Side-chain swaps in a minibinder against a Petrolisthes cinctipes DUF7041 protein

The target, from the DUF7041 domain-containing protein of Petrolisthes cinctipes: MENQTTSPAVYGPPPPFVGDSPDIWIIQLDLYFARAQIAQQEVKFQTAVSLLPAHHVMEFIDMIRDPSVQAYDELCGALRSLLGKSTEENLRSILAAQQLGDRKPS

The starting 69-residue minibinder: MSEPLAAVIAFVRKRFPDDPDVDTVVQVIKGMSDDDIELLYRILTIMGANDNLTLNDVGQIMQAIIESN

Modelled complex:
């Protein structure tokens, strides 16, 4: 093994962000970190933030301003809370759209 | 100096050399507080690997930093 330098980064970039399925993206990220031998919360956090679209980075300004020693775990929890609720709301919106949109004024 | 202000300006000019709005963004950065500029520098350092980052994104991040105070 030492005869050939194997770098996980050579064979795969980190997984692109998937906003519709944050749990799937986080699983893919954790697999990537395991293959890349990245264990530090700070490195994981910075990698994950670098993959986010800017509009999500804007939502995590305070977390970036003062990251905890568990910054990656906190980011993952925040993403699930933000986008998981969006999943439930999206299902409700789909059901409403099947009724030819909202017939109420609001 | 390599203070956050100089570093942020250098990042923006290097990343977006042909963008006509670069000079305007740089002027806005110069008006930001030292604490906000330091935060902006941290964010841009992290996002330096993000090939999809646009100058408009940088402007929106700057606005979000200012509004978060």
């Amino acid at each position: 093994m030492e005869n050939q330098t194997t770098s996980p980064a050579v064979y795969g970039p980190p997984p692109p962000f998937v906003g519709d399925s944050p749990d799937i993206w986080i699983i893919q990220l954790d697999l990537y970190f395991a293959r890349a031998q990245i264990a530090q919360q700070e490195v994981k956090f910075q990698t994950a933030v670098s993959l986010l679209p800017a509009h999500h980075v804007m939502e995590f300004i305070d977390m970036i301003r003062d990251p905890s020693v568990q910054a990656y775990d906190e980011l993952c929890g925040a993403l699930r809370s933000l986008l998981g609720k969006s999943t439930e709301e999206n299902l409700r919106s789909i059901l409403a759209a099947q009724q030819l949109g909202d017939r109420k004024p609001s | 100096m390599s203070e956050p202000l100089a570093a942020v300006i250098a990042f923006v000019r290097k990343r977006f050399p042909d963008d006509p709005d670069v000079d305007t963004v740089v002027q806005v950065i110069k008006g930001m507080s030292d604490d906000d500029i330091e935060l902006l520098y941290r964010i841009l350092t992290i996002m330096g690997a993000n090939d999809n980052l646009t100058l408009n994104d940088v402007g929106q991040i700057m606005q979000a930093i200012i509004e978060s105070n």

The site is a mostly helical stretch of the target from Gln46 to Arg65. It offers nonpolar side chains (Val49, Val57, Met58, Ile61 and Ile64), accessible backbone at Ser50 and Leu52, and a positive charge at Arg65. The binder meets it with helices 3 and 4 and the loop between them.

Each mutant is made from the best design so far, called the template, and compared with it. All structures and binding effects here are computed, and would need experiments to confirm them.

1. I46N and A64P alter both interface helices of the binder: Ile46 rests against the target's Gln46, Val49 and Ser50, and Ala64 against its Met58. The mutant is predicted to bind much more weakly. No reliable bound arrangement emerges. Asparagine gives up nonpolar surface and proline tends to break helices, so either could be responsible.

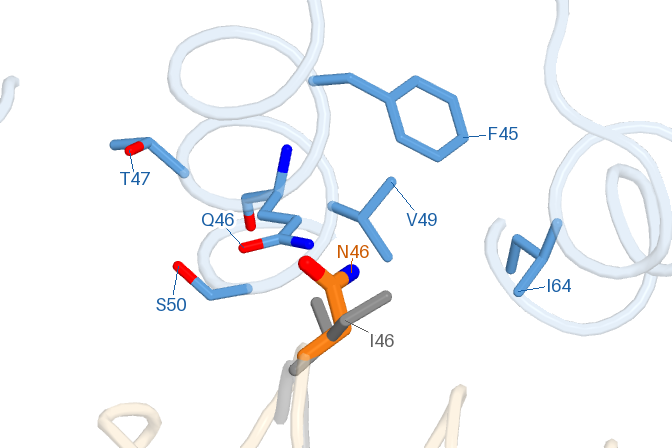
I46N, laid onto the template's pose near target Gln46, Val49 and Ser50, with the old side chain gray, the new one orange and target residues blue. In every panel, a dashed line is a polar contact in that particular model; some don't hold up in repeat predictions, and the text doesn't count them.

2. Q60V and I65Q both fall in binder helix 4, where Gln60 touches the target's Met58 and Ile65 its Ile61. Predicted affinity is far lower, and the complex cannot be modelled with confidence. Valine suits helices less well than glutamine, while the new Gln65 offers a polar group to a nonpolar partner. Their effects cannot be separated.

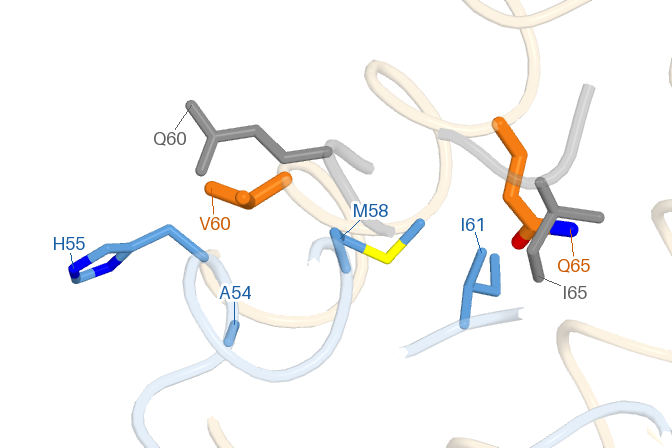
Q60V and I65Q with target Met58 and Ile61.

3. N50S and D57G replace the binder's loop residue Asn50, which hydrogen-bonds to the target backbone at Ser50 and Leu52, and its Asp57, which sits against target Ala54. The pair is computed to be strongly unfavorable, leaving the binder's placement uncertain. Serine may be too short to reach the backbone, and glycine may loosen helix 4.

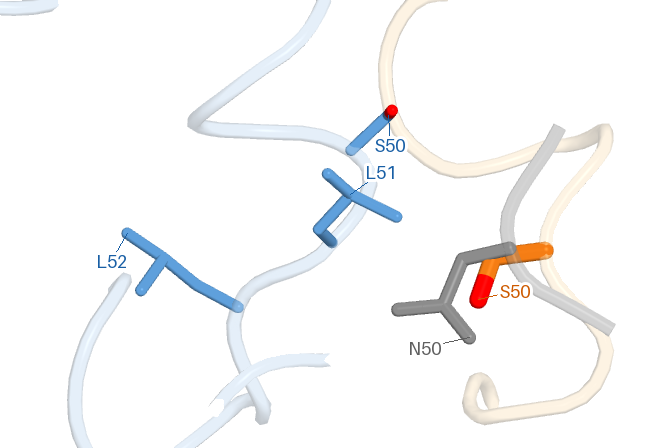
N50S with target Ser50, Leu51 and Leu52.

4. N50L changes only the binder's Asn50, the partner of the target's Ser50 and Leu52 backbone. This mutant is expected to be a much weaker binder and finds no dependable pose. Leucine resembles asparagine in shape but has no side-chain hydrogen-bonding groups, which suggests that the amide is what matters.

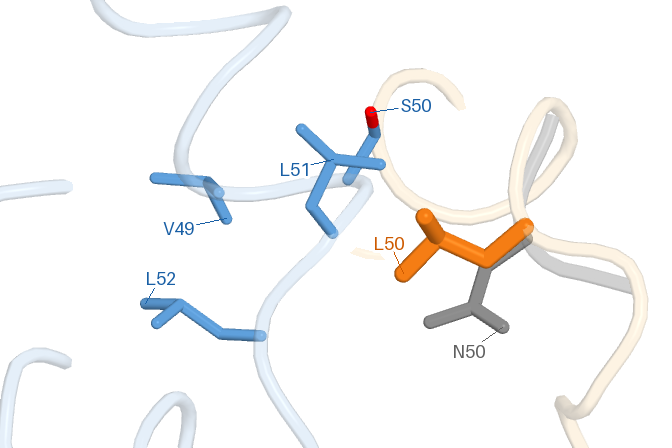
N50L, laid onto the template's pose, beside target Val49 through Leu52.

5. N50I puts a beta-branched side chain in place of the same backbone-bonding asparagine. The swap is predicted to diminish binding sharply. Again the docking is uncertain, probably because a hydrocarbon cannot satisfy the target's backbone polar groups, however it branches.

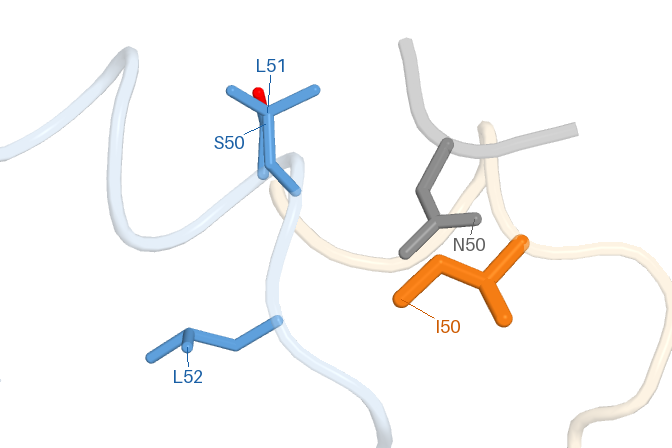
N50I next to target Ser50, Leu51 and Leu52.

6. I65W enlarges the helix 4 residue that lies against the target's Ile61. Predicted affinity drops steeply, and no convincing complex forms in the model. The indole ring may be too bulky here. Together with the paired Gln65 swap, this hints that the position needs both moderate size and nonpolar character.

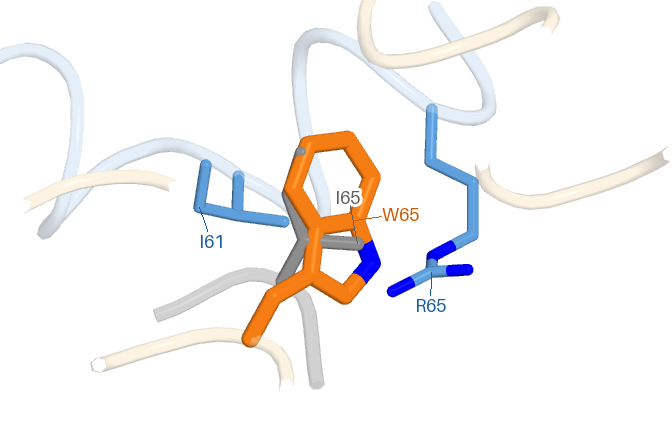
I65W, laid onto the template's pose, with target Ile61 and Arg65.

7. A49G removes a methyl group from the binder's loop, just before Asn50, at a position with no sustained target contact. The mutant is predicted to bind more tightly and becomes the template. Gly49 makes no lasting contact either, so contacts do not explain the gain. Glycine's backbone freedom may help the loop present Asn50.

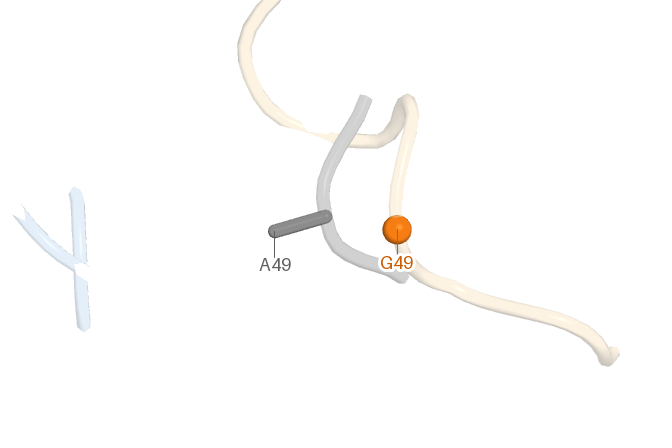
A49G in the binder's loop, with no target residue near enough to draw.

8. I46T and A64Q replace the binder's Ile46, which meets target Gln46, Val49 and Ser50, and its Ala64, beside target Met58. Together they are computed to be highly unfavorable, with no trustworthy pose. Threonine is smaller and more polar than isoleucine, and glutamine may crowd a space that fits alanine. As in mutant 1, neither position is tested alone.

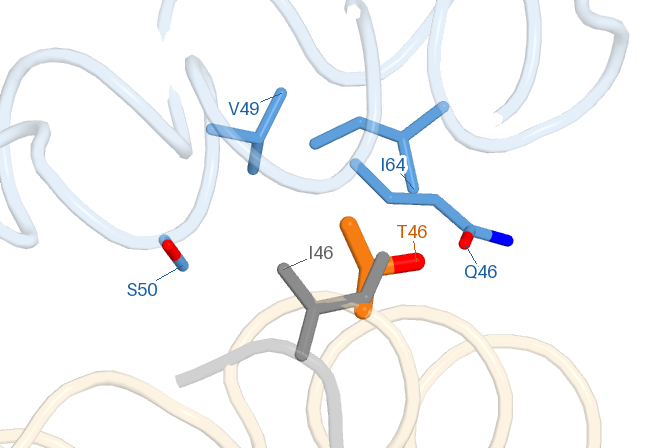
I46T with target Gln46, Val49, Ser50 and Ile64.

9. N50P swaps the binder's Asn50, bonded to the target backbone at Ser50 and Leu52, for a ring that restricts the loop. The mutant is predicted to bind far more weakly. Pro50 has no stable contact with the target, and binder Ile46 loses target Gln46. Like leucine and isoleucine, proline lacks the amide that appears to anchor this loop.

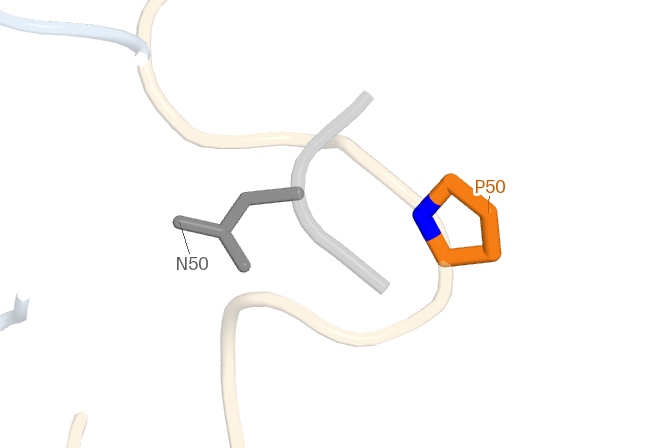
N50P, with the old binder laid onto the new pose and no target residue near enough to draw.

10. I61V shortens the binder's Ile61, which in the current template leans on the target's Met58 from helix 4. Predicted affinity is much lower. Val61 only grazes Met58, and binder Asn50 loses its bond to the target's Ser50 backbone. One missing carbon apparently loosens the fit enough to disturb the loop as well.

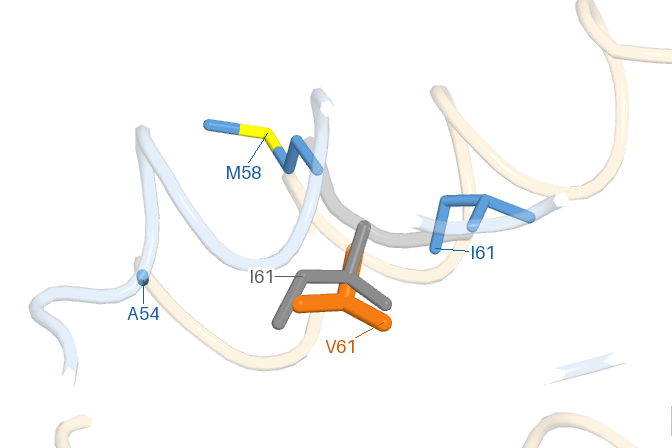
I61V with target Ala54, Met58 and Ile61.

11. D57M exchanges the binder's short, acidic Asp57, next to target Ala54, for a long nonpolar chain. A much weaker binder is expected, and its position on the target is unresolved. Since glycine here also featured in an unfavorable pair, aspartate's particular size or polarity may matter, though its contact with Ala54 does not show why.

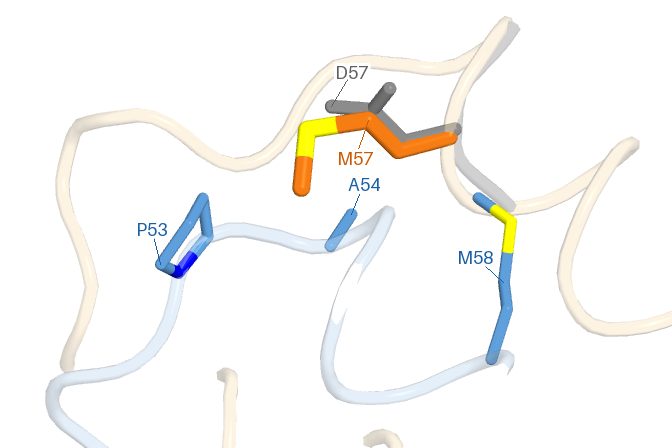
D57M, laid onto the template's pose, near target Pro53, Ala54 and Met58.

12. M47Q puts an amide on binder helix 3, where Met47 contacts the target's Ala54 and Val57. Predicted affinity is essentially unchanged, and the template stays. Gln47 keeps Val57 and hydrogen-bonds to the target backbone at Val49 and Leu52, while binder Asn69 gains a bond to target Arg65. However, binder Asn50 loses its backbone bonds and binder Ile46 loses target Gln46. The gains and losses seem to cancel, with one amide taking over from another.

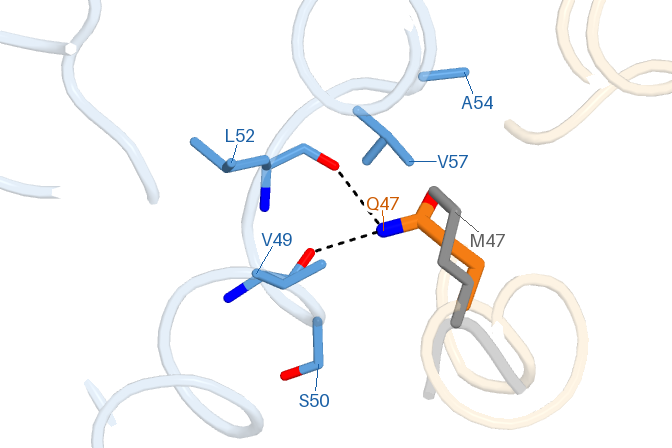
M47Q with target Val49, Ser50, Leu52, Ala54 and Val57.

13. L39S and R42K lie on binder helix 3. Leu39 covers the target's Ile64 and Arg65, and Arg42 hydrogen-bonds to the backbone of both. The combination is predicted to diminish binding greatly. Ser39 touches and hydrogen-bonds to Arg65 but no longer reaches Ile64, and Lys42 bonds only to the Arg65 backbone. Binder Asn69 also gains a bond to Arg65. The new polar contacts seem a poor trade for the lost hold on Ile64, though this mutant alone cannot assign the cost.

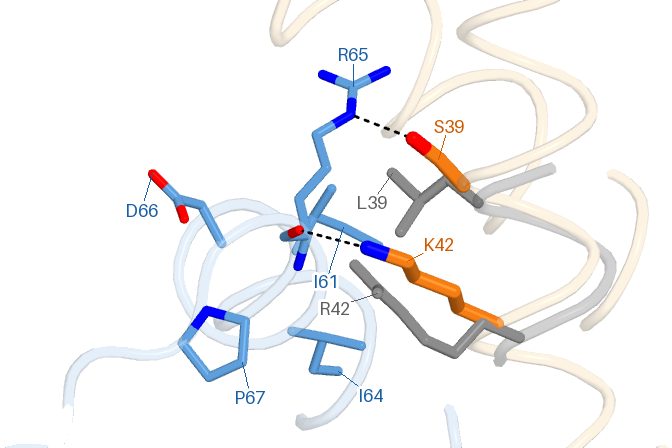
L39S and R42K with target Ile64, Arg65 and their neighbors.

14. L53F introduces an aromatic ring into the binder's loop, where Leu53 only brushes target Ala54. The mutant is predicted to bind more weakly. Phe53 makes no persistent target contact, and binder Asn50 loses its bond to the target's Ser50 backbone. The larger side chain may shift the loop.

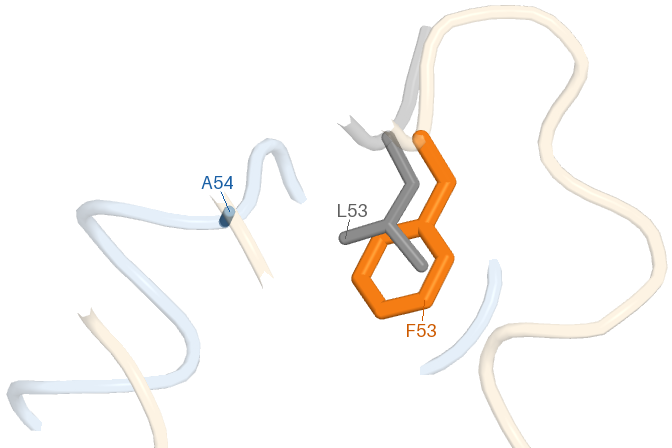
L53F near target Ala54.

15. L39A trims the binder's Leu39, which spans the target's Ile64 and Arg65. The swap is computed to be very unfavorable. Ala39 still touches Arg65 but, like serine, falls short of Ile64. This points to leucine's nonpolar reach as the feature position 39 needs.

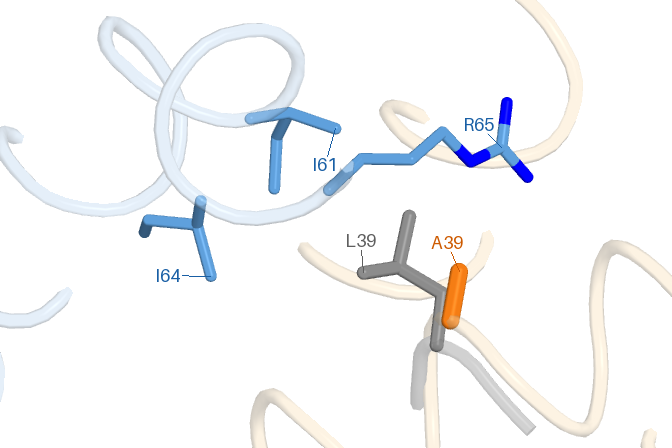
L39A with target Ile61, Ile64 and Arg65.

16. R42K, on its own, replaces the binder arginine that bonds to the target backbone at Ile64 and Arg65. It is predicted to boost binding, and this mutant becomes the template. Lys42 keeps the Ile64 backbone bond and also lies against that residue, although the Arg65 backbone bond and binder Asp36's salt bridge to Arg65 disappear. Better packing on Ile64 plausibly outweighs those losses. The result also implicates L39S in the decline of mutant 13.

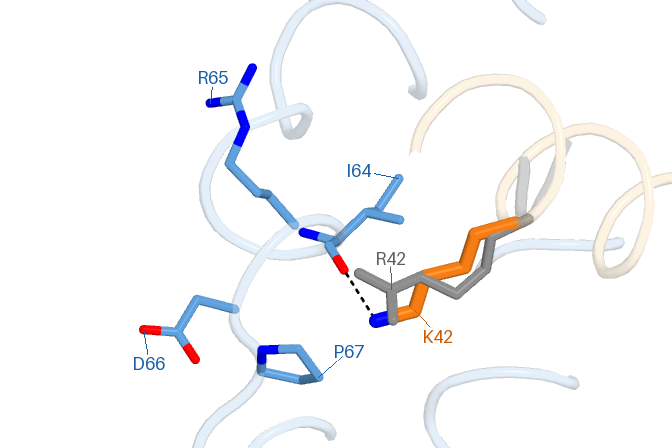
R42K with target Ile64, Arg65, Asp66 and Pro67.

17. I43M and S68L change the binder's Ile43, which contacts target Ile64, and its Ser68, which hydrogen-bonds to target Arg65. Predicted affinity is far lower, with no well-defined binding mode. Flexible methionine may fit Ile64 less snugly, and leucine cannot replace serine's hydrogen bond. Either or both could account for the drop.

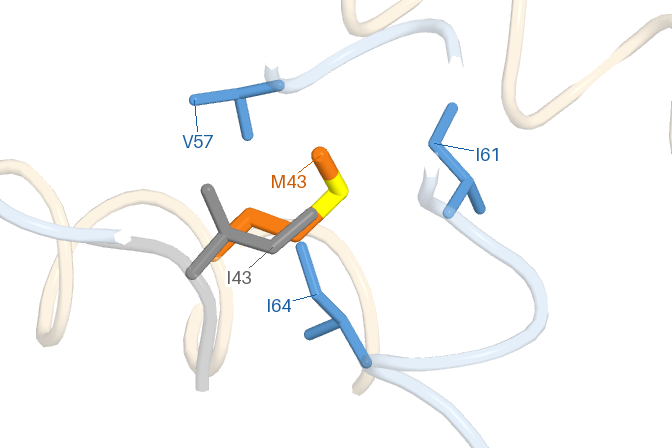
I43M with target Val57, Ile61 and Ile64.

18. V28A in binder helix 2 and G48E in the loop affect residues without regular target contacts. The mutant is expected to be a stronger binder and becomes the template. Neither new side chain engages the target consistently, so the contacts give no explanation. An effect on the binder's own shape is possible, but neither swap can be credited alone.

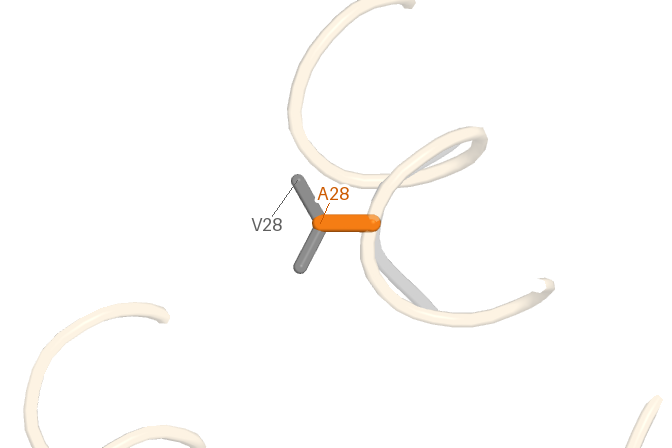
V28A in binder helix 2, with no target residue near enough to draw.

The best design carries V28A, R42K, G48E and A49G. It has a confidently modelled interface and is predicted to bind much more tightly than the starting minibinder.

Its sequence: MSEPLAAVIAFVRKRFPDDPDVDTVVQAIKGMSDDDIELLYKILTIMEGNDNLTLNDVGQIMQAIIESN

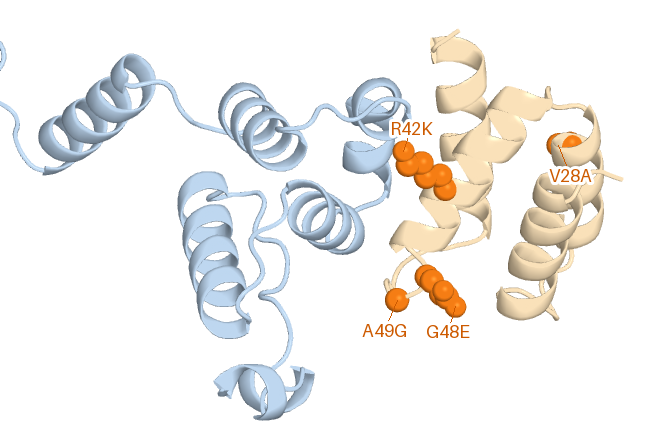
The final complex, with the target pale blue, the binder pale orange and side chains that differ from the start as orange spheres.

The predictions favor a binder that covers the target's nonpolar patches with closely fitted side chains. On binder helix 3, leucine at 39 and lysine at 42 are preferred against target Ile64, alongside Ile43, while Ile46 covers target Val49 and its neighbors. Position 47 accepts methionine or glutamine against target Val57. On helix 4, isoleucines at 61 and 65 suit the target's Met58 and Ile61, respectively, and Asp57 is favored beside target Ala54. The evidence for keeping binder Ile43, Ile46, Gln60, Ala64 and Ser68 is less direct, coming only from paired swaps.

The main polar preference is an amide facing the target backbone around Ser50 and Leu52, supplied by binder Asn50 in a loop that does better with glycine at 49. The salt bridge to target Arg65 appears dispensable. The predictions argue against shrinking binder position 39 or 61, placing aromatic bulk at 53 or 65, putting methionine at 57, or making position 50 nonpolar.